# Changing a minibinder against YceD, variant by variant

The target is the large ribosomal RNA subunit accumulation protein YceD from Saccharospirillaceae.

Target sequence: MSNFELPDRVNPYQLADKLTLLEGVISAKRLKRLDETTAGIDESAQVSLRFDRDESGRRLIFGHVTAIVNLQCQRCLQVYGSKLDGDFTLTLVYNDEMAKALPAHLDALLLLPDALLDVADIVEEELLLSLPMHAMHPDSECRIETQFGTDESKGSPEKAPNPFDVLKVLK

Starting binder: NRFRFEFDEELSRLSEESKERFKLYLEIFLEIPELSPDAEIYVSPDFSGGYPIFYIKEGGRIREYRLPRYLFNRILRKVQ

The predicted pose of the binder on its target:
């Protein structure tokens, strides 16, 4: 079941009323913004979505998502795989008054009770939020001139600073 | 920078690093197309009736973008 491709769209109100756990994968082809924002995605994202109700009767979605994405290292400009790992909680509301009434720490997802939720949308949003702001290898994996002499080159000047112009161009 | 951002008072209290991170998230989630270097991005200060609205001024024209309130709040928490 954990390798099961999650459905495209679900009714989250019905799933929350049934206390449903969805576990499985979202194929890379369903994560277009993440693919375009990174150096690409080769593997499916691993996803756990728990649809539940709290003591107040609120309908909640608890998500846990992991994925491996390719990123361009800002230091050496080579592509490397980076693991993303994110958690989120969304509270289902069907009008603005409910959204405004929620405590500030709860995130309202506005959706009419008979509407369908695109599952990949909420997963992709969390993965995008999990992207590192400055993509870099661990130093031990970054092959640049200083890496060839690091153990014996104490106090060596750093290479020229990496301009972030490359990241702006990728847009 | 290719963008100018004007933040309301709440956003102005962010560190400069947090403001840059916020700008990067906006580019991602609004899917902003290629803009000239003179483009300006404004955030509506009025949240009383709705969600944050982003105005992009370029070449004498203004385009309007909206970001869902929950996503704006998640970005704001993430950059702090």
């Amino acid at each position: 079941m954990s390798n099961f491709e999650l459905p495209d769209r679900v009714n989250p109100y019905q799933l929350a009323d049934k206390l449903t756990l969805l576990e499985g994968v979202i194929s890379a082809k369903r994560l277009k913004r993440l693919d375009e924002t990174t150096a690409g995605i080769d593997e499916s994202a691993q996803v756990s979505l728990r649809f539940d109700r709290d003591e107040s009767g609120r309908r909640l979605i608890f998500g846990h998502v992991t994925a491996i994405v390719n990123l361009q290292c800002q230091r050496c400009l080579q592509v490397y795989g980076s693991k993303l790992d994110g958690d989120f909680t969304l509270t289902l509301v069907y009008n603005d008054e409910m959204a405004k009434a929620l405590p500030a720490h709860l995130d309202a997802l506005l959706l009419l009770p008979d509407a369908l939720l695109d599952v990949a949308d909420i997963v992709e949003e969390e993965l995008l939020l999990s992207l590192p702001m400055h993509a870099m290898h661990p130093d031990s994996e970054c092959r640049i001139e200083t890496q060839f002499g690091t153990d014996e080159s104490k106090g060596s000047p750093e290479k020229a600073p990496n301009p972030f112009d490359v990241l702006k161009v990728l847009k | 920078n290719r963008f100018r951002f004007e933040f309301d008072e709440e956003l102005s209290r962010l560190s400069e690093e947090s403001k840059e991170r916020f700008k990067l998230y906006l580019e991602i989630f609004l899917e902003i197309p290629e803009l000239s270097p003179d483009a300006e991005i404004y955030v509506s200060p009025d949240f009383s009736g709705g969600y944050p609205i982003f105005y992009i001024k370029e070449g004498g024209r203004i385009r309007e973008y909206r970001l869902p309130r929950y996503l704006f709040n998640r970005i704001l928490r993430k950059v702090q």

Every structure here is computed, and each gain, loss or preservation of binding is a prediction rather than a measurement.

## 1. R2Q/Y25V/K78G

The first variant is R2Q/Y25V/K78G. The binder's Tyr25 (helix 2) and Lys78 (helix 3) both hydrogen-bond to the backbone of target Leu129, and Tyr25 also packs against that leucine. Arg2, in a loop, has no steady contact.

The predicted outcome for binding is a decline, and the variant cannot be placed reliably on the target. Valine and glycine lack side-chain hydrogen-bond donors, which may leave the binder poorly anchored.

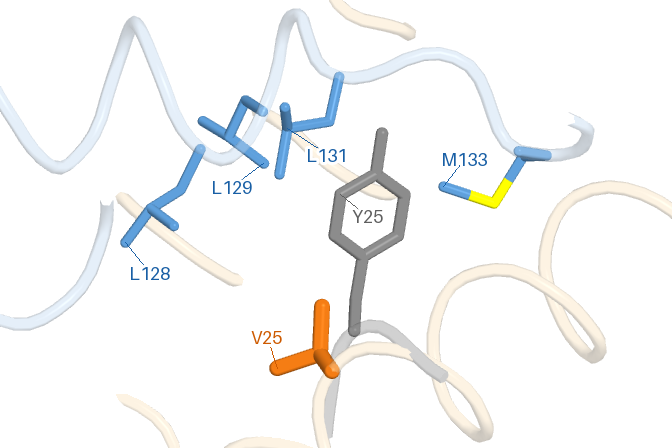
Y25V laid onto the earlier pose near target Leu128, Leu129, Leu131 and Met133, with the old side chain gray, the new one orange and target residues blue. Only one of the repeated predictions is pictured each time, with dashes for its possible hydrogen bonds; only those that persist from model to model count as bonds in the text.

## 2. Y25E/K78L

Y25E/K78L alters the same two partners of target Leu129 in the starting design.

The predicted consequence is greatly weakened binding, again without a dependable pose. Glutamate would bring charge to a hydrophobic patch, and leucine cannot make lysine's hydrogen bond. Either could be responsible.

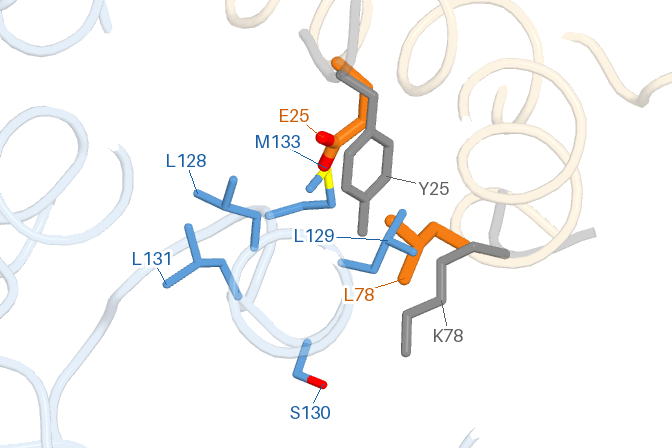
Y25E/K78L laid onto the earlier pose beside target Leu128, Leu129, Ser130, Leu131 and Met133.

## 3. R2K/F29Y

R2K/F29Y changes the binder's loop residue Arg2 along with Phe29, which lies in helix 2 against target Glu125, Leu128 and Leu129.

As a result, predicted affinity decreases sharply, and no trustworthy pose emerges. Both changes look conservative, but only Phe29 is at the interface. Its site may have little tolerance for a polar hydroxyl.

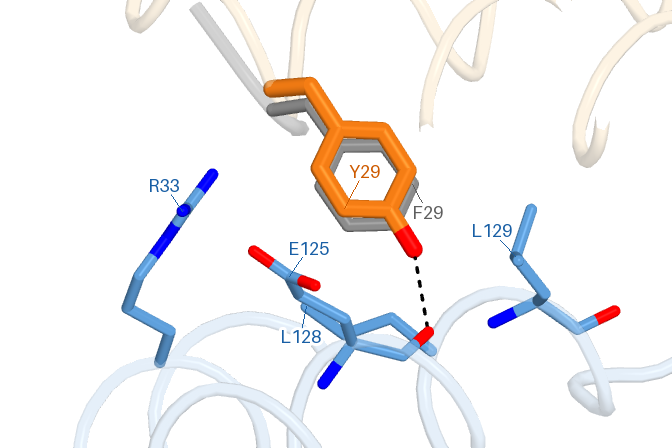
F29Y with target Arg33, Glu125, Leu128 and Leu129.

## 4. L24F/P37E

In L24F/P37E, the binder's Leu24 (helix 2) only grazes target Met133 and Lys171, while Pro37 occupies a loop with no lasting contact.

Relative to the running best, this variant strengthens the predicted association and is carried forward. Phe24 packs against target Leu131, Pro132 and Met133, and binder Tyr25 gains a hydrogen bond to the Leu131 backbone, though binder Glu31 stops packing on target Arg33. Glu37 makes no steady contact. The larger ring plausibly covers a hydrophobic loop that leucine scarcely reached, although it is not tested alone.

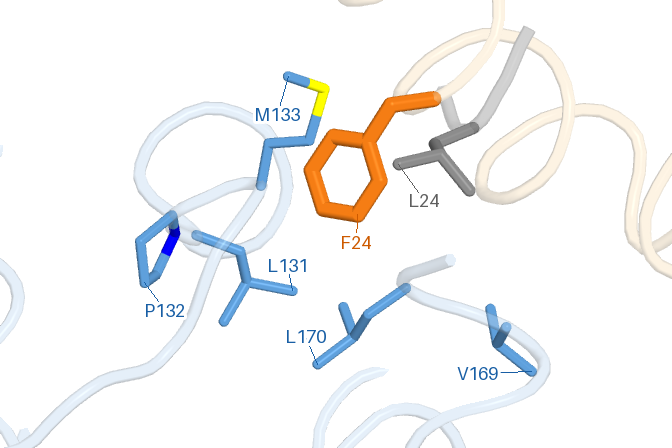
L24F with target Leu131, Pro132, Met133, Val169 and Leu170.

## 5. F22A/G49D

F22A/G49D changes binder Phe22 in helix 2 and Gly49 in a loop, neither of which consistently touches the target.

The binder is predicted to bind about as well as before, so the running best stays. Ala22 has no steady partner, and Asp49 merely brushes target Asp96. Both positions are probably too peripheral for these changes to matter.

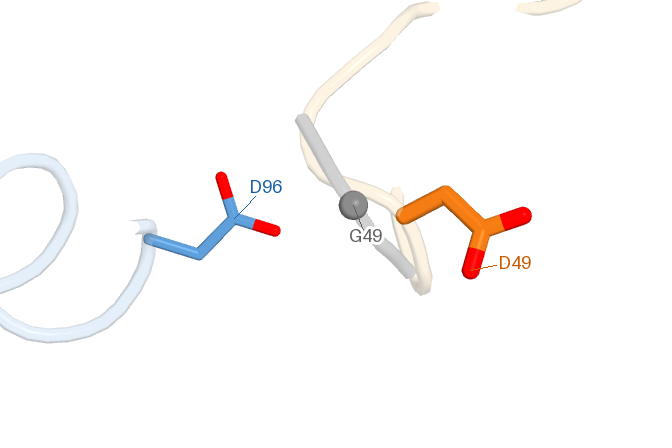
G49D near target Asp96, with the old binder laid onto the new pose.

## 6. R74H/R77I

R74H/R77I replaces two arginines in the binder's helix 3. Arg74 forms salt bridges with target Glu125 and Glu126 and packs against Leu90, Asp107 and Leu129. Arg77 pairs with target Asp107, rests on His105 and hydrogen-bonds to the Ala104 backbone.

Under these changes, predicted affinity goes down. Both new residues touch Asp107, His74 with a hydrogen bond, but the arginines' salt bridges are gone. Binder Lys78 picks up one with Glu126, apparently too little compensation. This acidic surface seems to favor long, positively charged side chains.

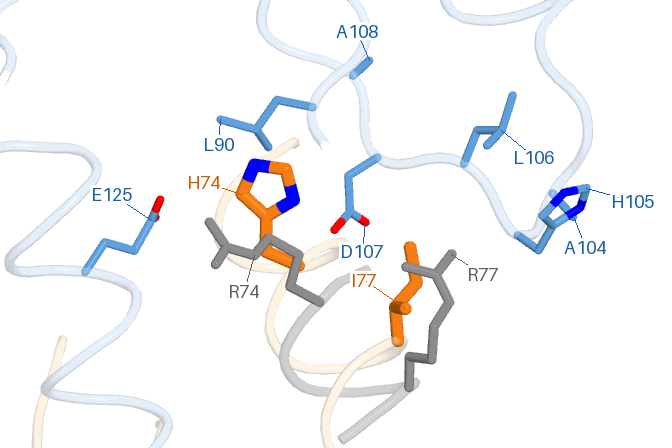
R74H/R77I with target Leu90, Ala104, His105, Asp107 and Glu125.

## 7. E34N/P45T/Y70A

Three changes make up E34N/P45T/Y70A. Binder Tyr70, in helix 3, packs against target Ala108, Leu109 and Glu125 and hydrogen-bonds to the last of these. In the binder's loops, Glu34 skims target Lys168 and Pro45 has no regular partner.

The predicted outcome is an improvement, making this the running best. Ala70 retains only Ala108, and neither Asn34 nor Thr45 holds a contact. Binder Arg69 gains a salt bridge with target Asp96, though it also approaches the like-charged Lys100. Removing the bulky ring may let helix 3 settle more favorably, but the credit cannot be assigned to one change.

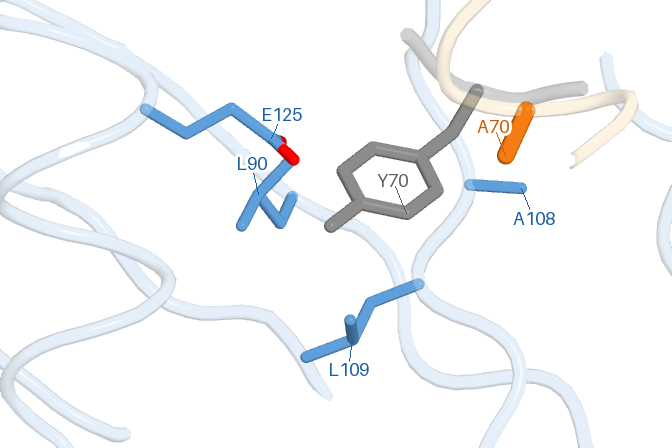
Y70A with target Leu90, Ala108, Leu109 and Glu125.

## 8. F29K/F47I

F29K/F47I alters binder Phe29, which rests on target Glu125, Leu128 and Leu129, and Phe47, a loop residue without steady target contact.

The expected consequence is much weaker binding. Lys29 forms a salt bridge with Glu125 and still touches Leu129, but loses Leu128 and sits near the target's positive Arg33. Binder Arg69 also loses its bridge to target Asp96. The new charge pair probably cannot replace the ring's hydrophobic packing.

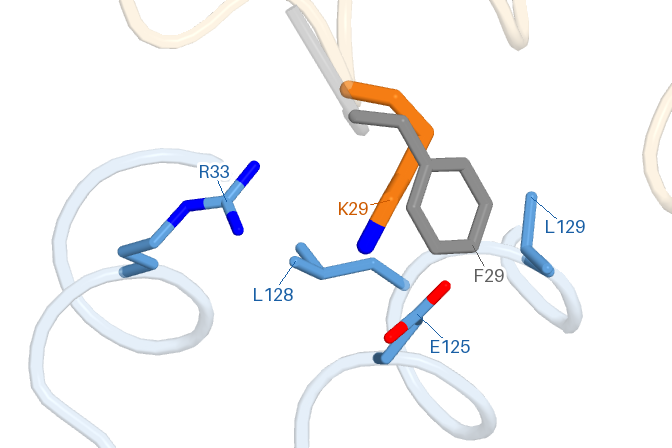
F29K with target Arg33, Glu125, Leu128 and Leu129, the old binder laid onto the new pose.

## 9. R21Y/I28A

R21Y/I28A falls within the binder's helix 2. Arg21 lies against target Met133. Ile28 packs on target Thr37 and Leu128 and makes a backbone hydrogen bond to Arg33.

As a result, computed affinity decreases steeply. Tyr21 keeps Met133 and Ala28 keeps the backbone bond, but the packing on Thr37 and Leu128 disappears. The pose shifts, and binder Arg77 loses target Ala104 and His105. Alanine likely leaves a gap where isoleucine helped seat the helix.

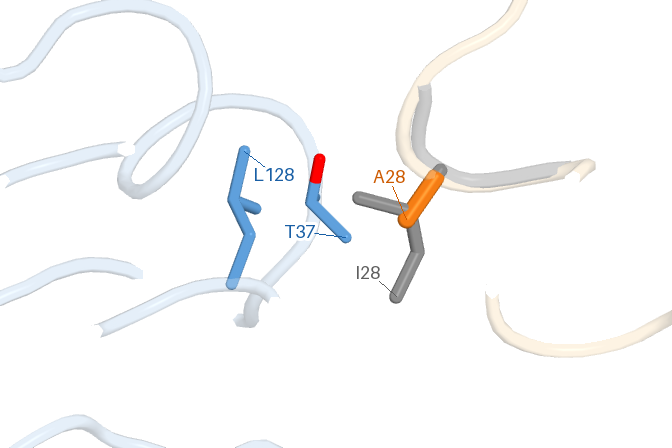
I28A with target Thr37 and Leu128, the old binder laid onto the new pose.

## 10. E27N/F29K

E27N/F29K combines changes at binder Glu27, a helix 2 residue with no steady partner, and Phe29, which covers target Glu125, Leu128 and Leu129.

Compared with the running best, the modelled association is far weaker. Asn27 stays unengaged, and Lys29 is left with only an unfavorable proximity to target Arg33. Binder Lys78 trades its Leu129 backbone bond for a bridge to Glu126. A second large loss with a different companion change points toward F29K as the cause.

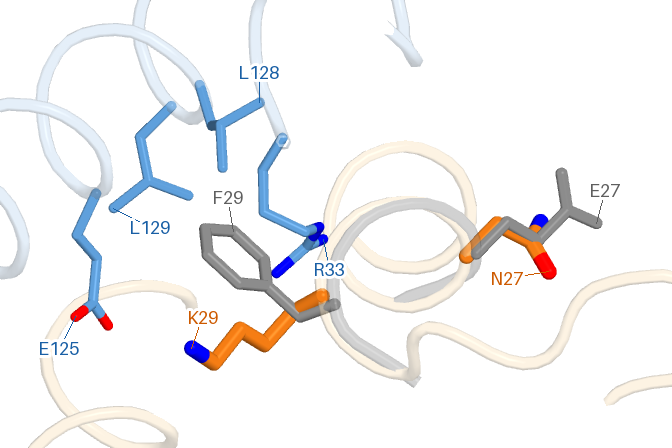
E27N/F29K with target Arg33, Glu125, Leu128 and Leu129.

## 11. Y25I/L71N/K78S

Y25I/L71N/K78S spans two binder helices. Tyr25 and Lys78 both pack against target Leu129 and hydrogen-bond to its backbone, and Tyr25 also bonds to the Leu131 backbone. Leu71, in helix 3, leans on target Glu125.

These changes are predicted to make it bind much worse. Ile25 still packs on Leu129 but loses the hydrogen bonds, Ser78 hardly reaches it, and Asn71 has no steady contact. Binder Arg21 leaves Met133 to take over the backbone bonds, which apparently cannot offset the combined losses.

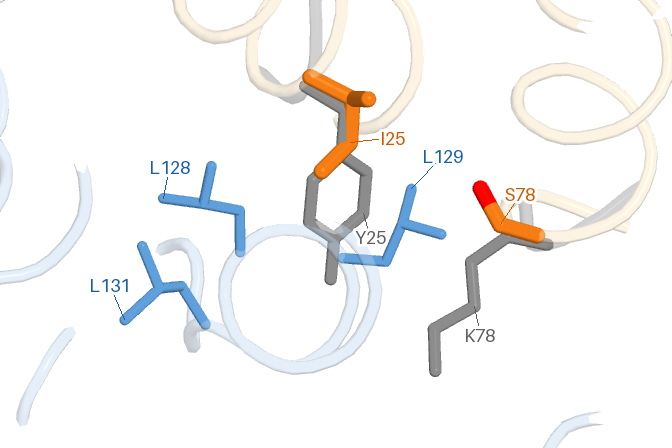
Y25I/K78S with target Leu128, Leu129 and Leu131.

## 12. R21Y/I28A/F29K

R21Y/I28A/F29K joins earlier changes along the binder's helix 2. Arg21 touches target Met133, while Ile28 and Phe29 both press on Leu128.

Under this combination, predicted affinity goes down markedly, and the binder's placement is uncertain. Losing both hydrophobic partners of Leu128 is a plausible explanation.

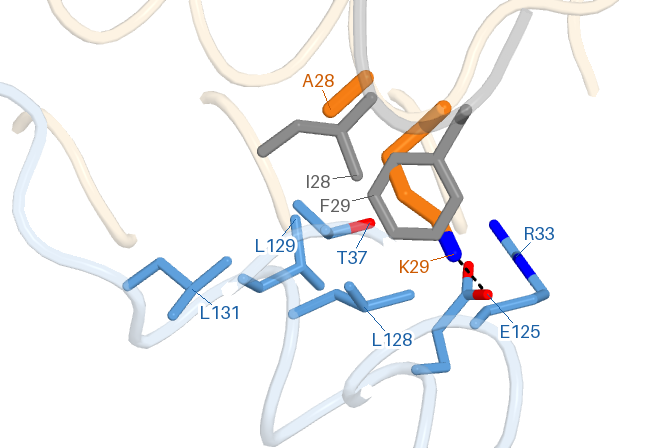
I28A/F29K with target Arg33, Thr37, Glu125, Leu128, Leu129 and Leu131.

## 13. F5P/R21Y/F29K

F5P/R21Y/F29K changes binder Arg21, next to target Met133, and Phe29, on target Glu125, Leu128 and Leu129. Phe5, in strand 1, has no steady target contact.

The predicted outcome is a large decline, with no reliable pose. F29K has accompanied such losses before. Proline also lacks a backbone NH and may disturb the binder's strand.

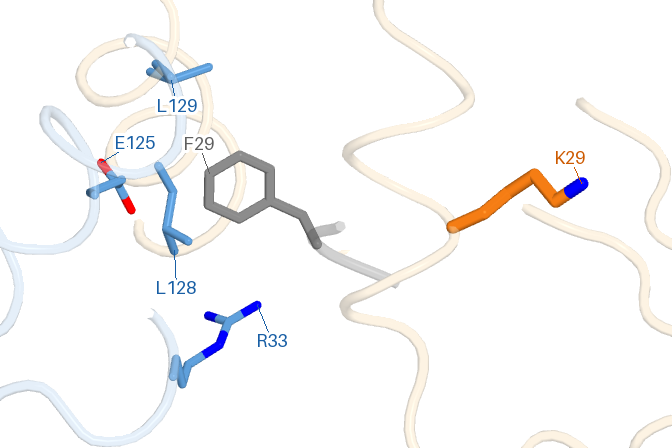
F29K laid onto the earlier pose beside target Arg33, Glu125, Leu128 and Leu129.

## 14. R21Y/I75M

In R21Y/I75M, binder Arg21 starts out against target Met133, and Ile75, in helix 3, only just meets target Leu129.

The predicted consequence is roughly preserved binding, and the running best is retained. Tyr21 packs on Pro132 and Met133 and hydrogen-bonds to the Met133 backbone, while Met75 packs on Leu129. These gains may be balanced by binder Arg69 losing its bridge to target Asp96. Since R21Y is tolerated here, its companions probably drove the earlier losses.

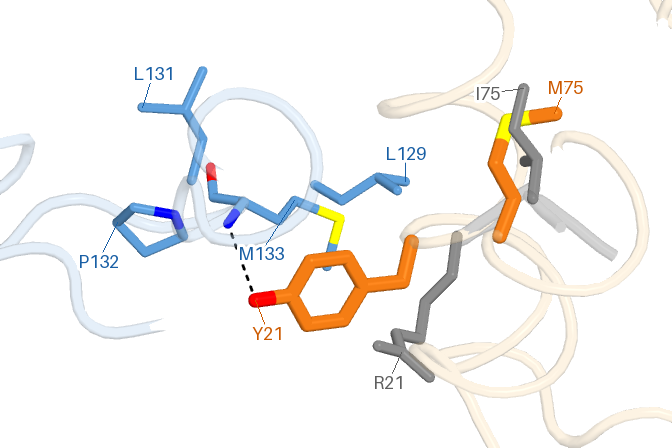
R21Y/I75M with target Leu129, Leu131, Pro132 and Met133.

## 15. F24I/Y25A/R74K

F24I/Y25A/R74K alters three well-connected binder residues. Phe24 covers target Leu131, Pro132 and Met133, Tyr25 bonds to the Leu129 and Leu131 backbone, and Arg74 bridges to Glu125 and Glu126.

As a result, expected affinity decreases greatly, and no convincing pose is found. Lysine conserves the charge, so losing both aromatic rings is the likelier reason, though R74K cannot be cleared.

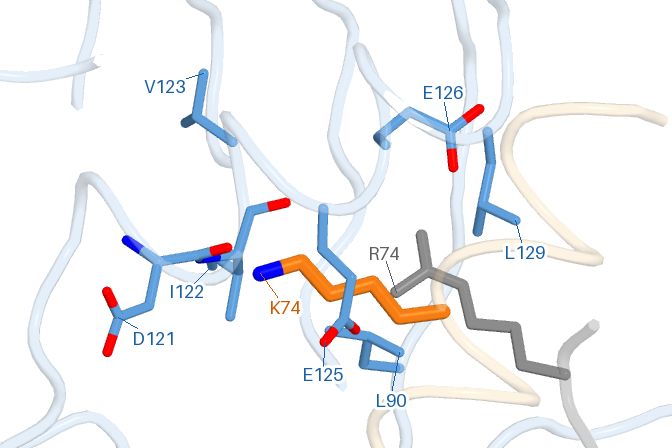
R74K laid onto the earlier pose near target Leu90, Glu125, Glu126 and Leu129.

## 16. I28L/K78R

I28L/K78R changes binder Ile28, which packs on target Thr37 and Leu128 and makes a backbone bond to Arg33, and Lys78, which packs on target Leu129 and bonds to its backbone.

Relative to the running best, the predicted association is essentially unaltered, and the changes are not kept. Leu28 retains Leu128 and exchanges its other contacts for target Phe164. Arg78 stays on Leu129 but swaps the backbone bond for a salt bridge with Glu126. Similar size and chemistry probably make these even trades.

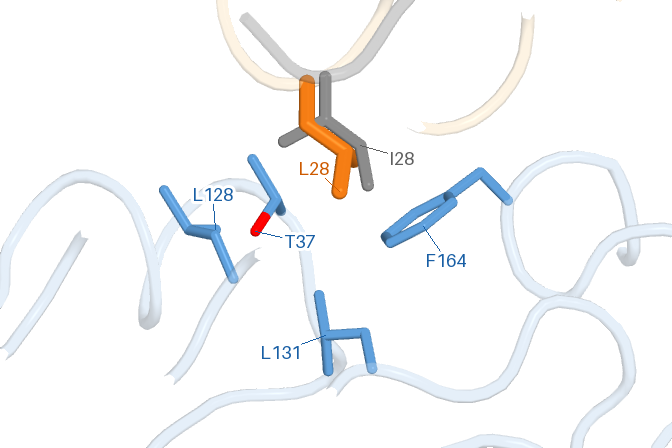
I28L with target Thr37, Leu128, Leu131 and Phe164.

## The resulting design

The overall best is variant 7, carrying L24F/E34N/P37E/P45T/Y70A. It is predicted to bind far better than the starting design, with a confidently modelled interface.

Final binder: NRFRFEFDEELSRLSEESKERFKFYLEIFLEIPNLSEDAEIYVSTDFSGGYPIFYIKEGGRIREYRLPRALFNRILRKVQ

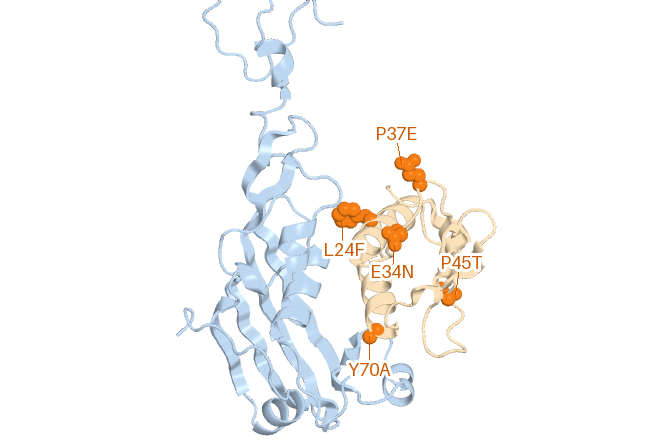
The final complex, with the target pale blue, the binder pale orange and the side chains that differ from the start as orange spheres.

## What this target wants

The predictions favor hydrophobic coverage of target Leu128, Leu129 and the Leu131–Met133 loop by the binder's helix 2. That means phenylalanine at binder positions 24 and 29, isoleucine or leucine at 28, and tyrosine at 25, where it combines packing with hydrogen bonds to the target backbone. Position 21 appears to accept arginine or tyrosine.

On helix 3, they favor arginines at 74 and 77 facing target Glu125, Glu126 and Asp107, and a long, basic residue at 78 beside Leu129. A small residue at 70 is compatible with better predicted binding, with Arg69 reaching target Asp96.

They disfavor a hydroxyl or positive charge at binder position 29, alanine at 28, replacing Tyr25, and removing both arginines at 74 and 77. Because every variant combines changes, these preferences are inferences, best supported where a pattern recurs, as it does for Phe29 and Tyr25.